# Nanobody design against an archaeal Roadblock/LAMTOR2 domain protein

The target is a Roadblock/LAMTOR2 domain-containing protein from Archaea: MLKSLLADIVAQDDVYGAAIIDQSGFAIEANPQGPGLEKMAANVTMLLIETQRLNAQNSHTETDAKQNENQTTLTLLAERGNILLFPLANNCNLLIHTSHGTNLGKIRNHAQKLSPRISALL

The starting nanobody, numbered sequentially along its chain: QVQLVESGGGLVQAGGSLRLSCAASGFDPGRGAFYWYRQAPGKEREWVAAISGGGPHTRYADSVKGRFTISRDNAKNTVYLQMNSLKPEDTAVYYCNVLLLGSRSGATDYWGQGTQVTVSA

Co-folded model of the target and the binder:
Amino acid sequence: MLKSLLADIVAQDDVYGAAIIDQSGFAIEANPQGPGLEKMAANVTMLLIETQRLNAQNSHTETDAKQNENQTTLTLLAERGNILLFPLANNCNLLIHTSHGTNLGKIRNHAQKLSPRISALL
Amino acid sequence: QVQLVESGGGLVQAGGSLRLSCAASGFDPGRGAFYWYRQAPGKEREWVAAISGGGPHTRYADSVKGRFTISRDNAKNTVYLQMNSLKPEDTAVYYCNVLLLGSRSGATDYWGQGTQVTVSA
């Protein structure tokens, strides 16, 4: 069940929240629920759309190199926290919001292990 | 310009029903996700329900799940909140909110003025 998988992610130390985002930026499921996570999901989706538009204009960025593998990840680093975005099935994405000091490698590994289970439920 | 106008609030006895409406104008109806929020006196505004811009996804706060239903009528560009089995705890000002995805500057919130719902014991 999607809710329980998100709860497992959020139970980790240093994880503030997680959401499953459809291709239009709507949060299908979110933990915790609230306006901050909803806006975060929408804004991150707009950032992905702008990255894809820039790549269509023959722009070369660090995220450009990953697009040809039919997988796009996004990591935003800030003092108030980090936002990680992982591809799922059906043009959905898993968003994870963490403290700025978290172990990003551990978070990525856990997300990669859970992504097939989440995708099977989409 | 984007405008949201809520209506349908009022006084109702516990166990009763109300349907709130949010009439939207000034944007393409399929582009925005709609949200209902509420704010009781002395409390923080809290999220109640959401519906995706193109459908079909809806989400509800645990406190209202099974009692409230969000829906939309694309022809009228109107979003509804059907509230059944109302409790005194549901007393609040209810706000309609749309989150529109911009093309270059991210998502923008728009809010209505709110409609009062009062549920008496």
């Amino acid at each position: 069940m999607l809710k329980s998988l998100l709860a497992d992610i959020v139970a980790q130390d240093d994880v503030y929240g997680a959401a499953i985002i459809d291709q239009s930026g709507f949060a299908i499921e979110a933990n915790p629920q609230g306006p901050g996570l909803e806006k975060m999901a929408a804004n991150v989706t707009m950032l992905l759309i702008e990255t894809q538009r820039l790549n269509a204009q023959n722009s070369h960025t660090e995220t450009d190199a990953k697009q040809n593998e039919n997988q796009t990840t996004l990591t935003l680093l800030a003092e108030r926290g980090n936002i990680l975005l992982f591809p799922l099935a059906n043009n959905c994405n898993l968003l994870i919001h963490t403290s700025h000091g978290t172990n990003l490698g551990k978070i990525r590994n856990h997300a990669q292990k859970l992504s097939p289970r989440i995708s099977a439920l989409l | 310009q984007v405008q949201l106008v809520e209506s349908g609030g009022g006084l109702v006895q516990a166990g009763g029903s109300l349907r709130l409406s949010c009439a939207a104008s000034g944007f393409d109806p399929g582009r925005g996700a709609f949200y209902w929020y509420r704010q009781a006196p002395g409390k923080e505004r809290e999220w109640v329900a959401a519906i995706s811009g193109g459908g079909p996804h809806t989400r509800y706060a645990d406190s209202v799940k099974g009692r409230f239903t969000i829906s939309r009528d694309n022809a009228k560009n109107t979003v509804y909140l059907q509230m059944n089995s109302l409790k005194p705890e549901d007393t609040a000002v209810y706000y309609c909110n749309v989150l529109l995805l911009g093309s270059r500057s991210g998502a923008t919130d728009y809010w209505g003025q709110g409609t009062q719902v009062t549920v008496s014991a």

All structures and binding effects described here are computed predictions, not measurements.

## The target's Glu38, Lys39 and Phe26

The first mutant, R104G + D109E in CDR3, ranks about level with the start, which remains the working design. Position 104 has no lasting target contact with either residue. The longer Glu109 keeps the charge of Asp109 and its salt bridge to the target's Lys39, although the binder's Leu99 slips off that lysine.

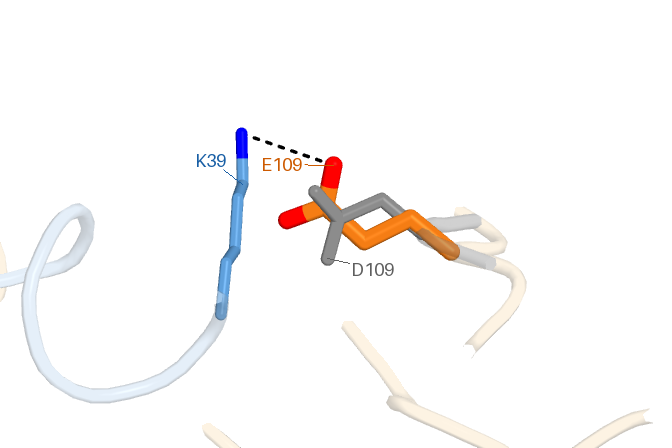
D109E beside target Lys39, with the old side chain gray, the new one orange and target residues blue. Dashes in these pictures mark polar contacts in a single prediction; a bond that most other predictions lack is treated as absent in the text.

Y35I + S103K ranks far lower, and the complex cannot be modelled reliably. Tyr35 in CDR1 lies against the target's Glu38 and hydrogen-bonds to it, whereas Ser103 in CDR3 only grazes the target's Met46. Isoleucine has neither tyrosine's reach nor its hydroxyl, making it the likelier cause.

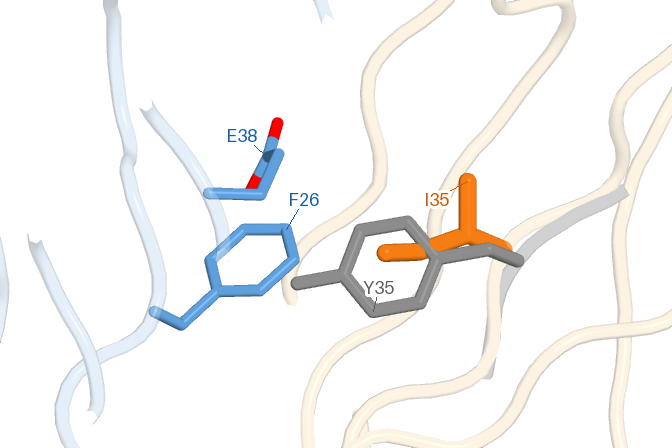
Y35I with target Phe26 and Glu38.

The CDR2 mutant A50M + H57Y is a poorer predicted binder, with an uncertain placement on the target. Ala50 and His57 both rest against the target's Phe26, and His57 also meets its Ile28. Enlarging both side chains may leave too little room for the phenylalanine ring.

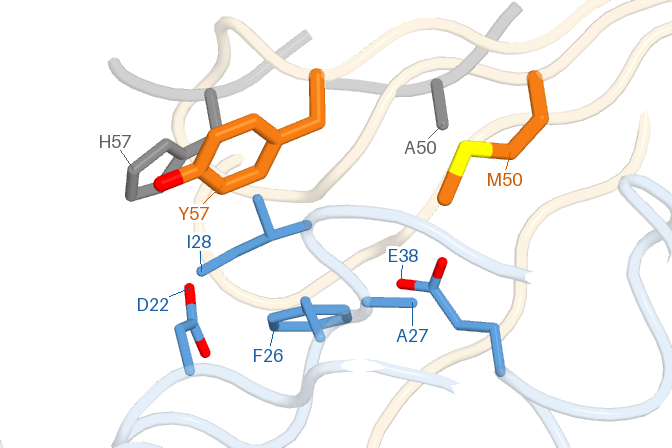
H57Y and A50M among target Asp22, Phe26, Ala27, Ile28 and Glu38.

With S103K + D109H, predicted affinity hardly moves. Lys103 finds no stable partner. His109 gives up the salt bridge and instead hydrogen-bonds to the target's Glu38 and Pro35 backbone. Glu38 loses its bonds to the binder's Tyr35 and Arg59 but gains one from framework Tyr37, while His57 bonds to the target's Asp22. The new contacts apparently offset the old.

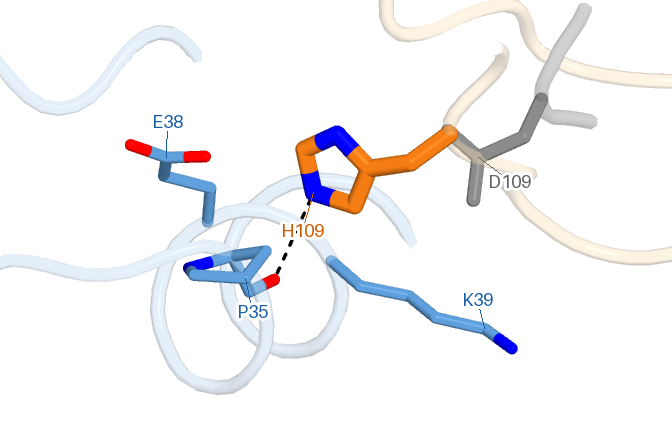
D109H near target Pro35, Glu38 and Lys39.

Y35N + D109S ranks much worse and yields no dependable model. Asn35 is polar but probably too short to replace tyrosine against the target's Glu38, and Ser109 has no charge to pair with its Lys39. Either loss, or both, could be responsible.

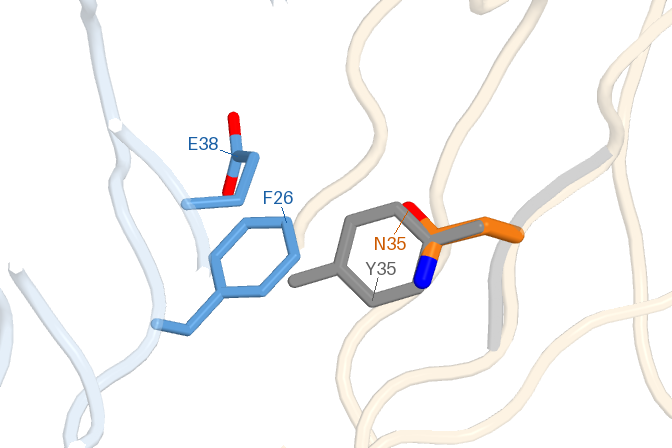
Y35N laid onto the earlier design's pose, with target Phe26 and Glu38.

For S105R + D109E, the modelled interface improves, and this mutant becomes the working design. The contacts do not show why. Position 105 in CDR3 stays clear of the target, Glu109 only brushes the target's Lys39 in this model, and Leu99 loses touch with it. Since D109E brought no gain alongside R104G, Arg105 may be helping indirectly.

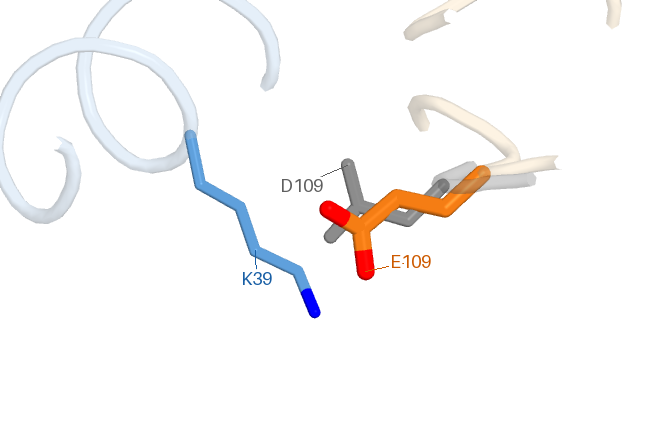
D109E next to target Lys39.

H57Y + R59L ranks far below the new working design, with no reliable binding orientation. Arg59 in CDR2 forms a salt bridge with the target's Glu38 and hydrogen-bonds to the backbone of its Ala27 and Gln33. Leucine can do neither job. Tyr57, replacing the histidine against the target's Phe26 and Ile28, may add to the damage.

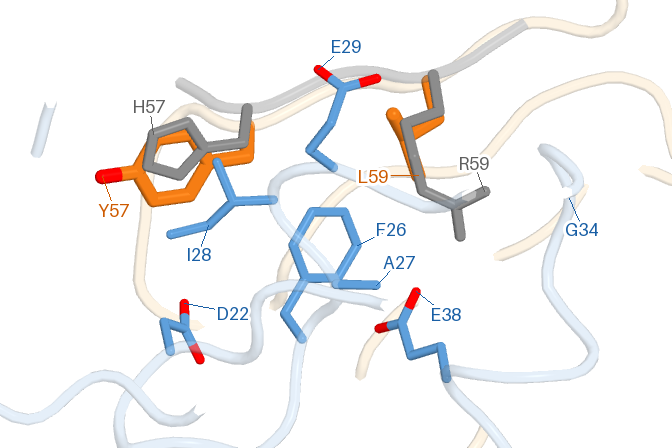
R59L and H57Y with target residues including Phe26, Ala27, Ile28 and Glu38.

## The loops facing Met46, Asn43 and Ser24

With G53L + G102S, predicted affinity increases sharply, and both substitutions join the working design. Position 53 in CDR2 makes no steady contact before or after, and Ser102 in CDR3 gains just a light touch on the target's Met46. Elsewhere, Tyr35 settles against the target's Pro35 and Lys39, and His57 against its Asp22. Replacing flexible glycines may steady the loops and seat the binder more closely.

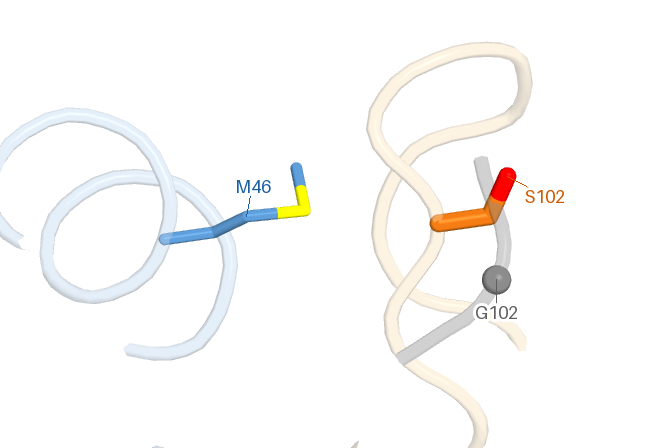
G102S beside target Met46.

G54N + S103R leaves the ranking essentially unchanged and is not kept. Asn54 in CDR2 loses the faint contact that glycine had with the target's Ser24. Arg103 reaches further than serine and forms a salt bridge with the target's Glu50, but also approaches the target's Arg53. Repulsion between the arginines may cancel the benefit.

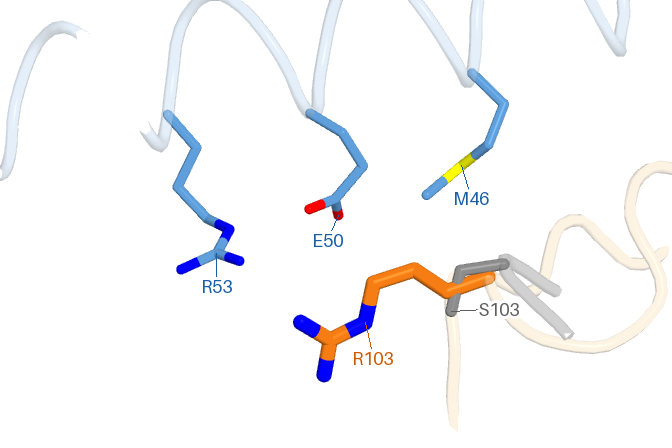
S103R with target Met46, Glu50 and Arg53.

The modelled interface deteriorates badly with L99P + A107D, and the binder's position becomes uncertain. Both sites are in CDR3: Leu99 leans on the target's Lys39, and the Ala107 backbone hydrogen-bonds to its Asn43. Proline shortens the side chain and constrains the backbone, while aspartate adds charge at a close contact. Either could unsettle the loop.

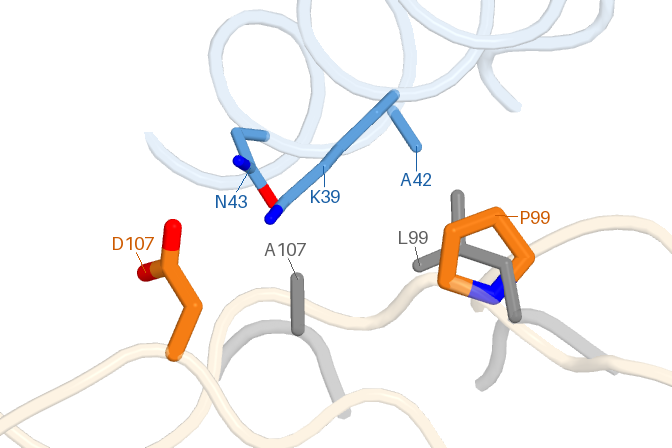
L99P and A107D with target Lys39, Ala42 and Asn43.

R31N + I51V ranks neither better nor worse. Asn31 in CDR1 meets the target's Ser24 as arginine did, suggesting that this contact needs no charge. Val51 in CDR2 skims the target's Phe26 just as isoleucine did. Leu99 gains contact with the target's Ala42, and framework Asp62 loses a salt bridge to its Lys3. The working design stands.

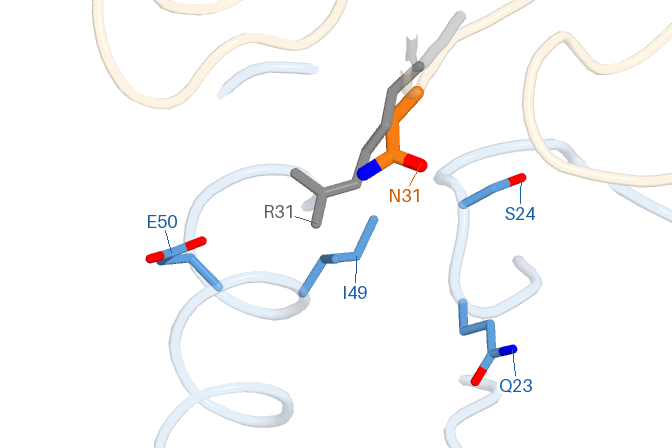
R31N with target Gln23, Ser24, Ile49 and Glu50.

S102G + E109D, which restores the starting residues at both sites, ranks about the same and is not adopted. Gly102 still grazes the target's Met46, and Asp109 pairs with its Lys39 as Glu109 does in the working design, though His57 leaves the target's Asp22. Leu53 and Arg105 therefore seem enough to preserve the earlier gains, despite neither having a steady target contact.

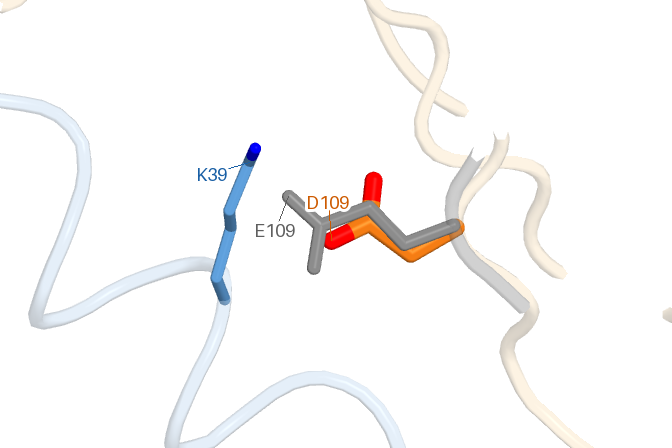
E109D beside target Lys39.

## Around Phe26 and back to Lys39

T58L + S102I is a much poorer predicted binder. Position 58 in CDR2 remains at the fringe of the target's Phe26, and position 102 at the fringe of its Met46, so the contacts leave the drop unexplained. The larger hydrophobic side chains might disturb the loops without burying any useful surface.

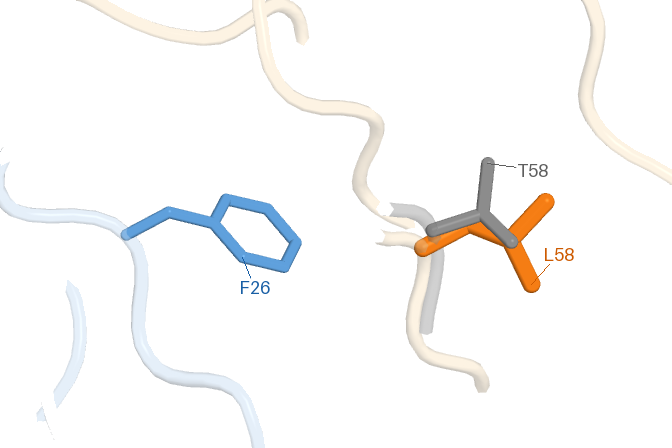
T58L near target Phe26.

Predicted affinity decreases with A33H + T108P. Ala33 in CDR1 simply rests against the target's Phe26, while His33 adds hydrogen bonds to the target's Ser24 and Phe26 backbone. Leu53 and Leu101 also reach Ser24. However, Tyr35 pulls away from the target's Pro35 and Lys39, and Tyr37 loses its hydrogen bond to that lysine. The bulkier histidine may shift the binder, although Pro108, out of contact like the threonine before it, could also distort CDR3.

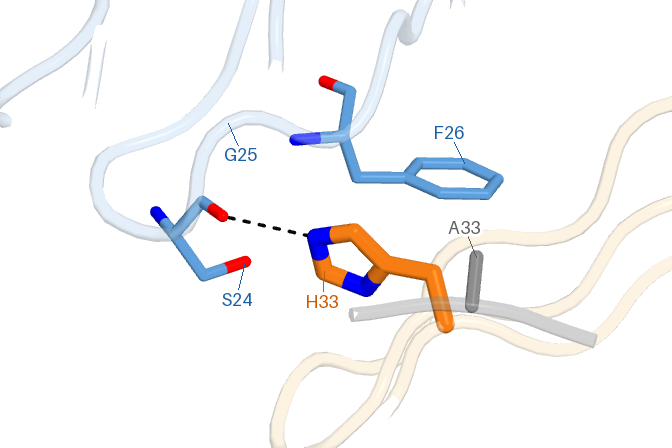
A33H with target Ser24, Gly25 and Phe26.

G54S + E109S ranks far worse, leaving no trustworthy model of the complex. Gly54 only brushes the target's Ser24, and asparagine was tolerated there. Suspicion falls more on Ser109, which loses the salt bridge to the target's Lys39 and is probably too short for the alternative bonds that histidine made.

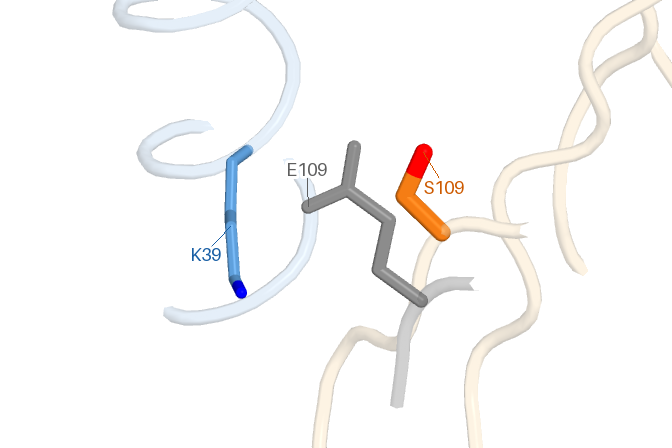
E109S beside target Lys39.

A33W + A107S brings a large fall in predicted affinity. Trp33 spreads over the target's Ser24, Gly25 and Phe26, where alanine met only Phe26. Ser107 keeps the backbone hydrogen bond to the target's Asn43 and adds one through its side chain. Arg31 gains a bond to the target's Ser24 backbone, but His57 loses contact with its Asp22. As with histidine, bulk at position 33 may cost more in fit than the extra contacts return.

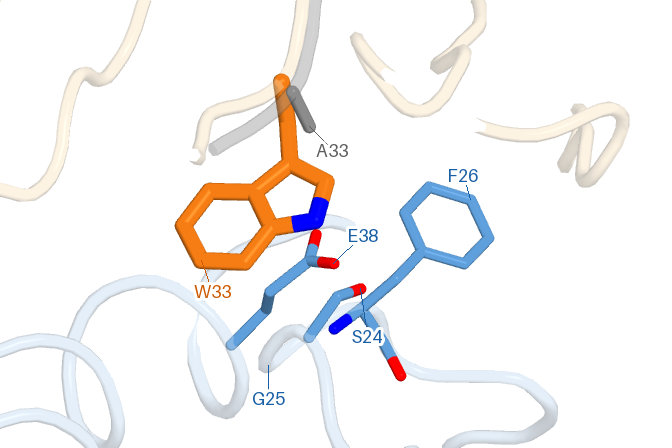
A33W with target Ser24, Gly25, Phe26 and Glu38.

I51F + R59M ranks much lower, and its placement is unreliable. Methionine is long and flexible, but cannot reproduce Arg59's salt bridge to the target's Glu38 or its hydrogen bond to the target's Ala27 backbone. Phe51, replacing an isoleucine at the edge of the target's Phe26, may also crowd CDR2.

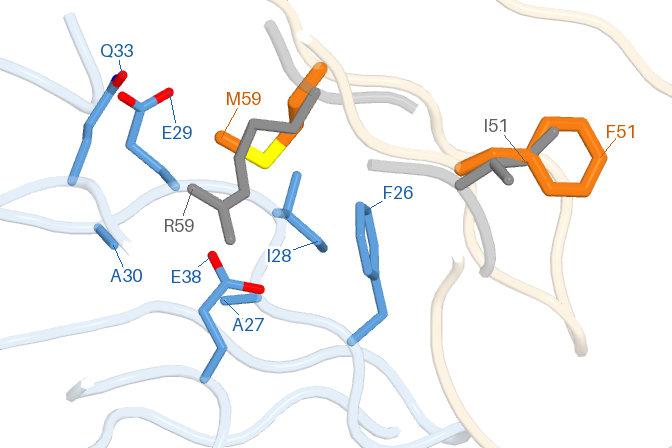
R59M and I51F with target residues including Phe26, Ala27, Ile28 and Glu38.

## What this target wants from a binder

The best design carries G53L + G102S + S105R + D109E. It ranks far higher than the start, and its interface is predicted with confidence.

Its sequence: QVQLVESGGGLVQAGGSLRLSCAASGFDPGRGAFYWYRQAPGKEREWVAAISLGGPHTRYADSVKGRFTISRDNAKNTVYLQMNSLKPEDTAVYYCNVLLLSSRRGATEYWGQGTQVTVSA

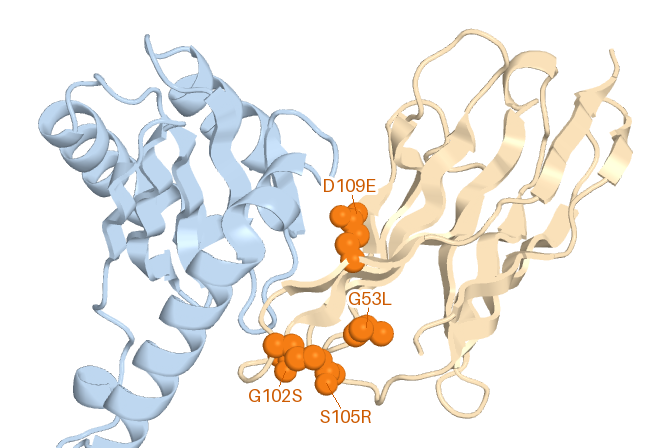
The whole final complex, with the target pale blue, the binder pale orange and side chains that differ from the start as orange spheres.

Around the target's Phe26, the predictions favor small side chains at binder positions 33, 50 and 52, with His57 alongside. At the target's Glu38, they favor Tyr35 for its ring and hydroxyl, and Arg59 for its charge and its hydrogen bond to the neighboring target backbone.

The target's Lys39 is met by an acid at binder position 109, either aspartate or glutamate, supported by Leu99 and hydrogen bonds from Tyr37 and Asn97. Histidine at 109 is tolerated in one mutant with rearranged contacts. Further out, the binder's Leu101 covers the target's Met46, the Ala107 backbone bonds to its Asn43, and framework Trp47 and Asp62 engage its Gln33. Leu53 and Arg105 appear worth keeping, probably for indirect effects.

The predictions argue against enlarging positions 33, 50 or 57, replacing Tyr35 or Arg59, and putting serine at 109 or proline at 99. They also disfavor the bulky hydrophobic pair at 58 and 102. Because substitutions come in pairs, these are inferences about individual positions. Added contacts alone are a poor guide here, and the gains come with substitutions that leave the central contact residues largely intact.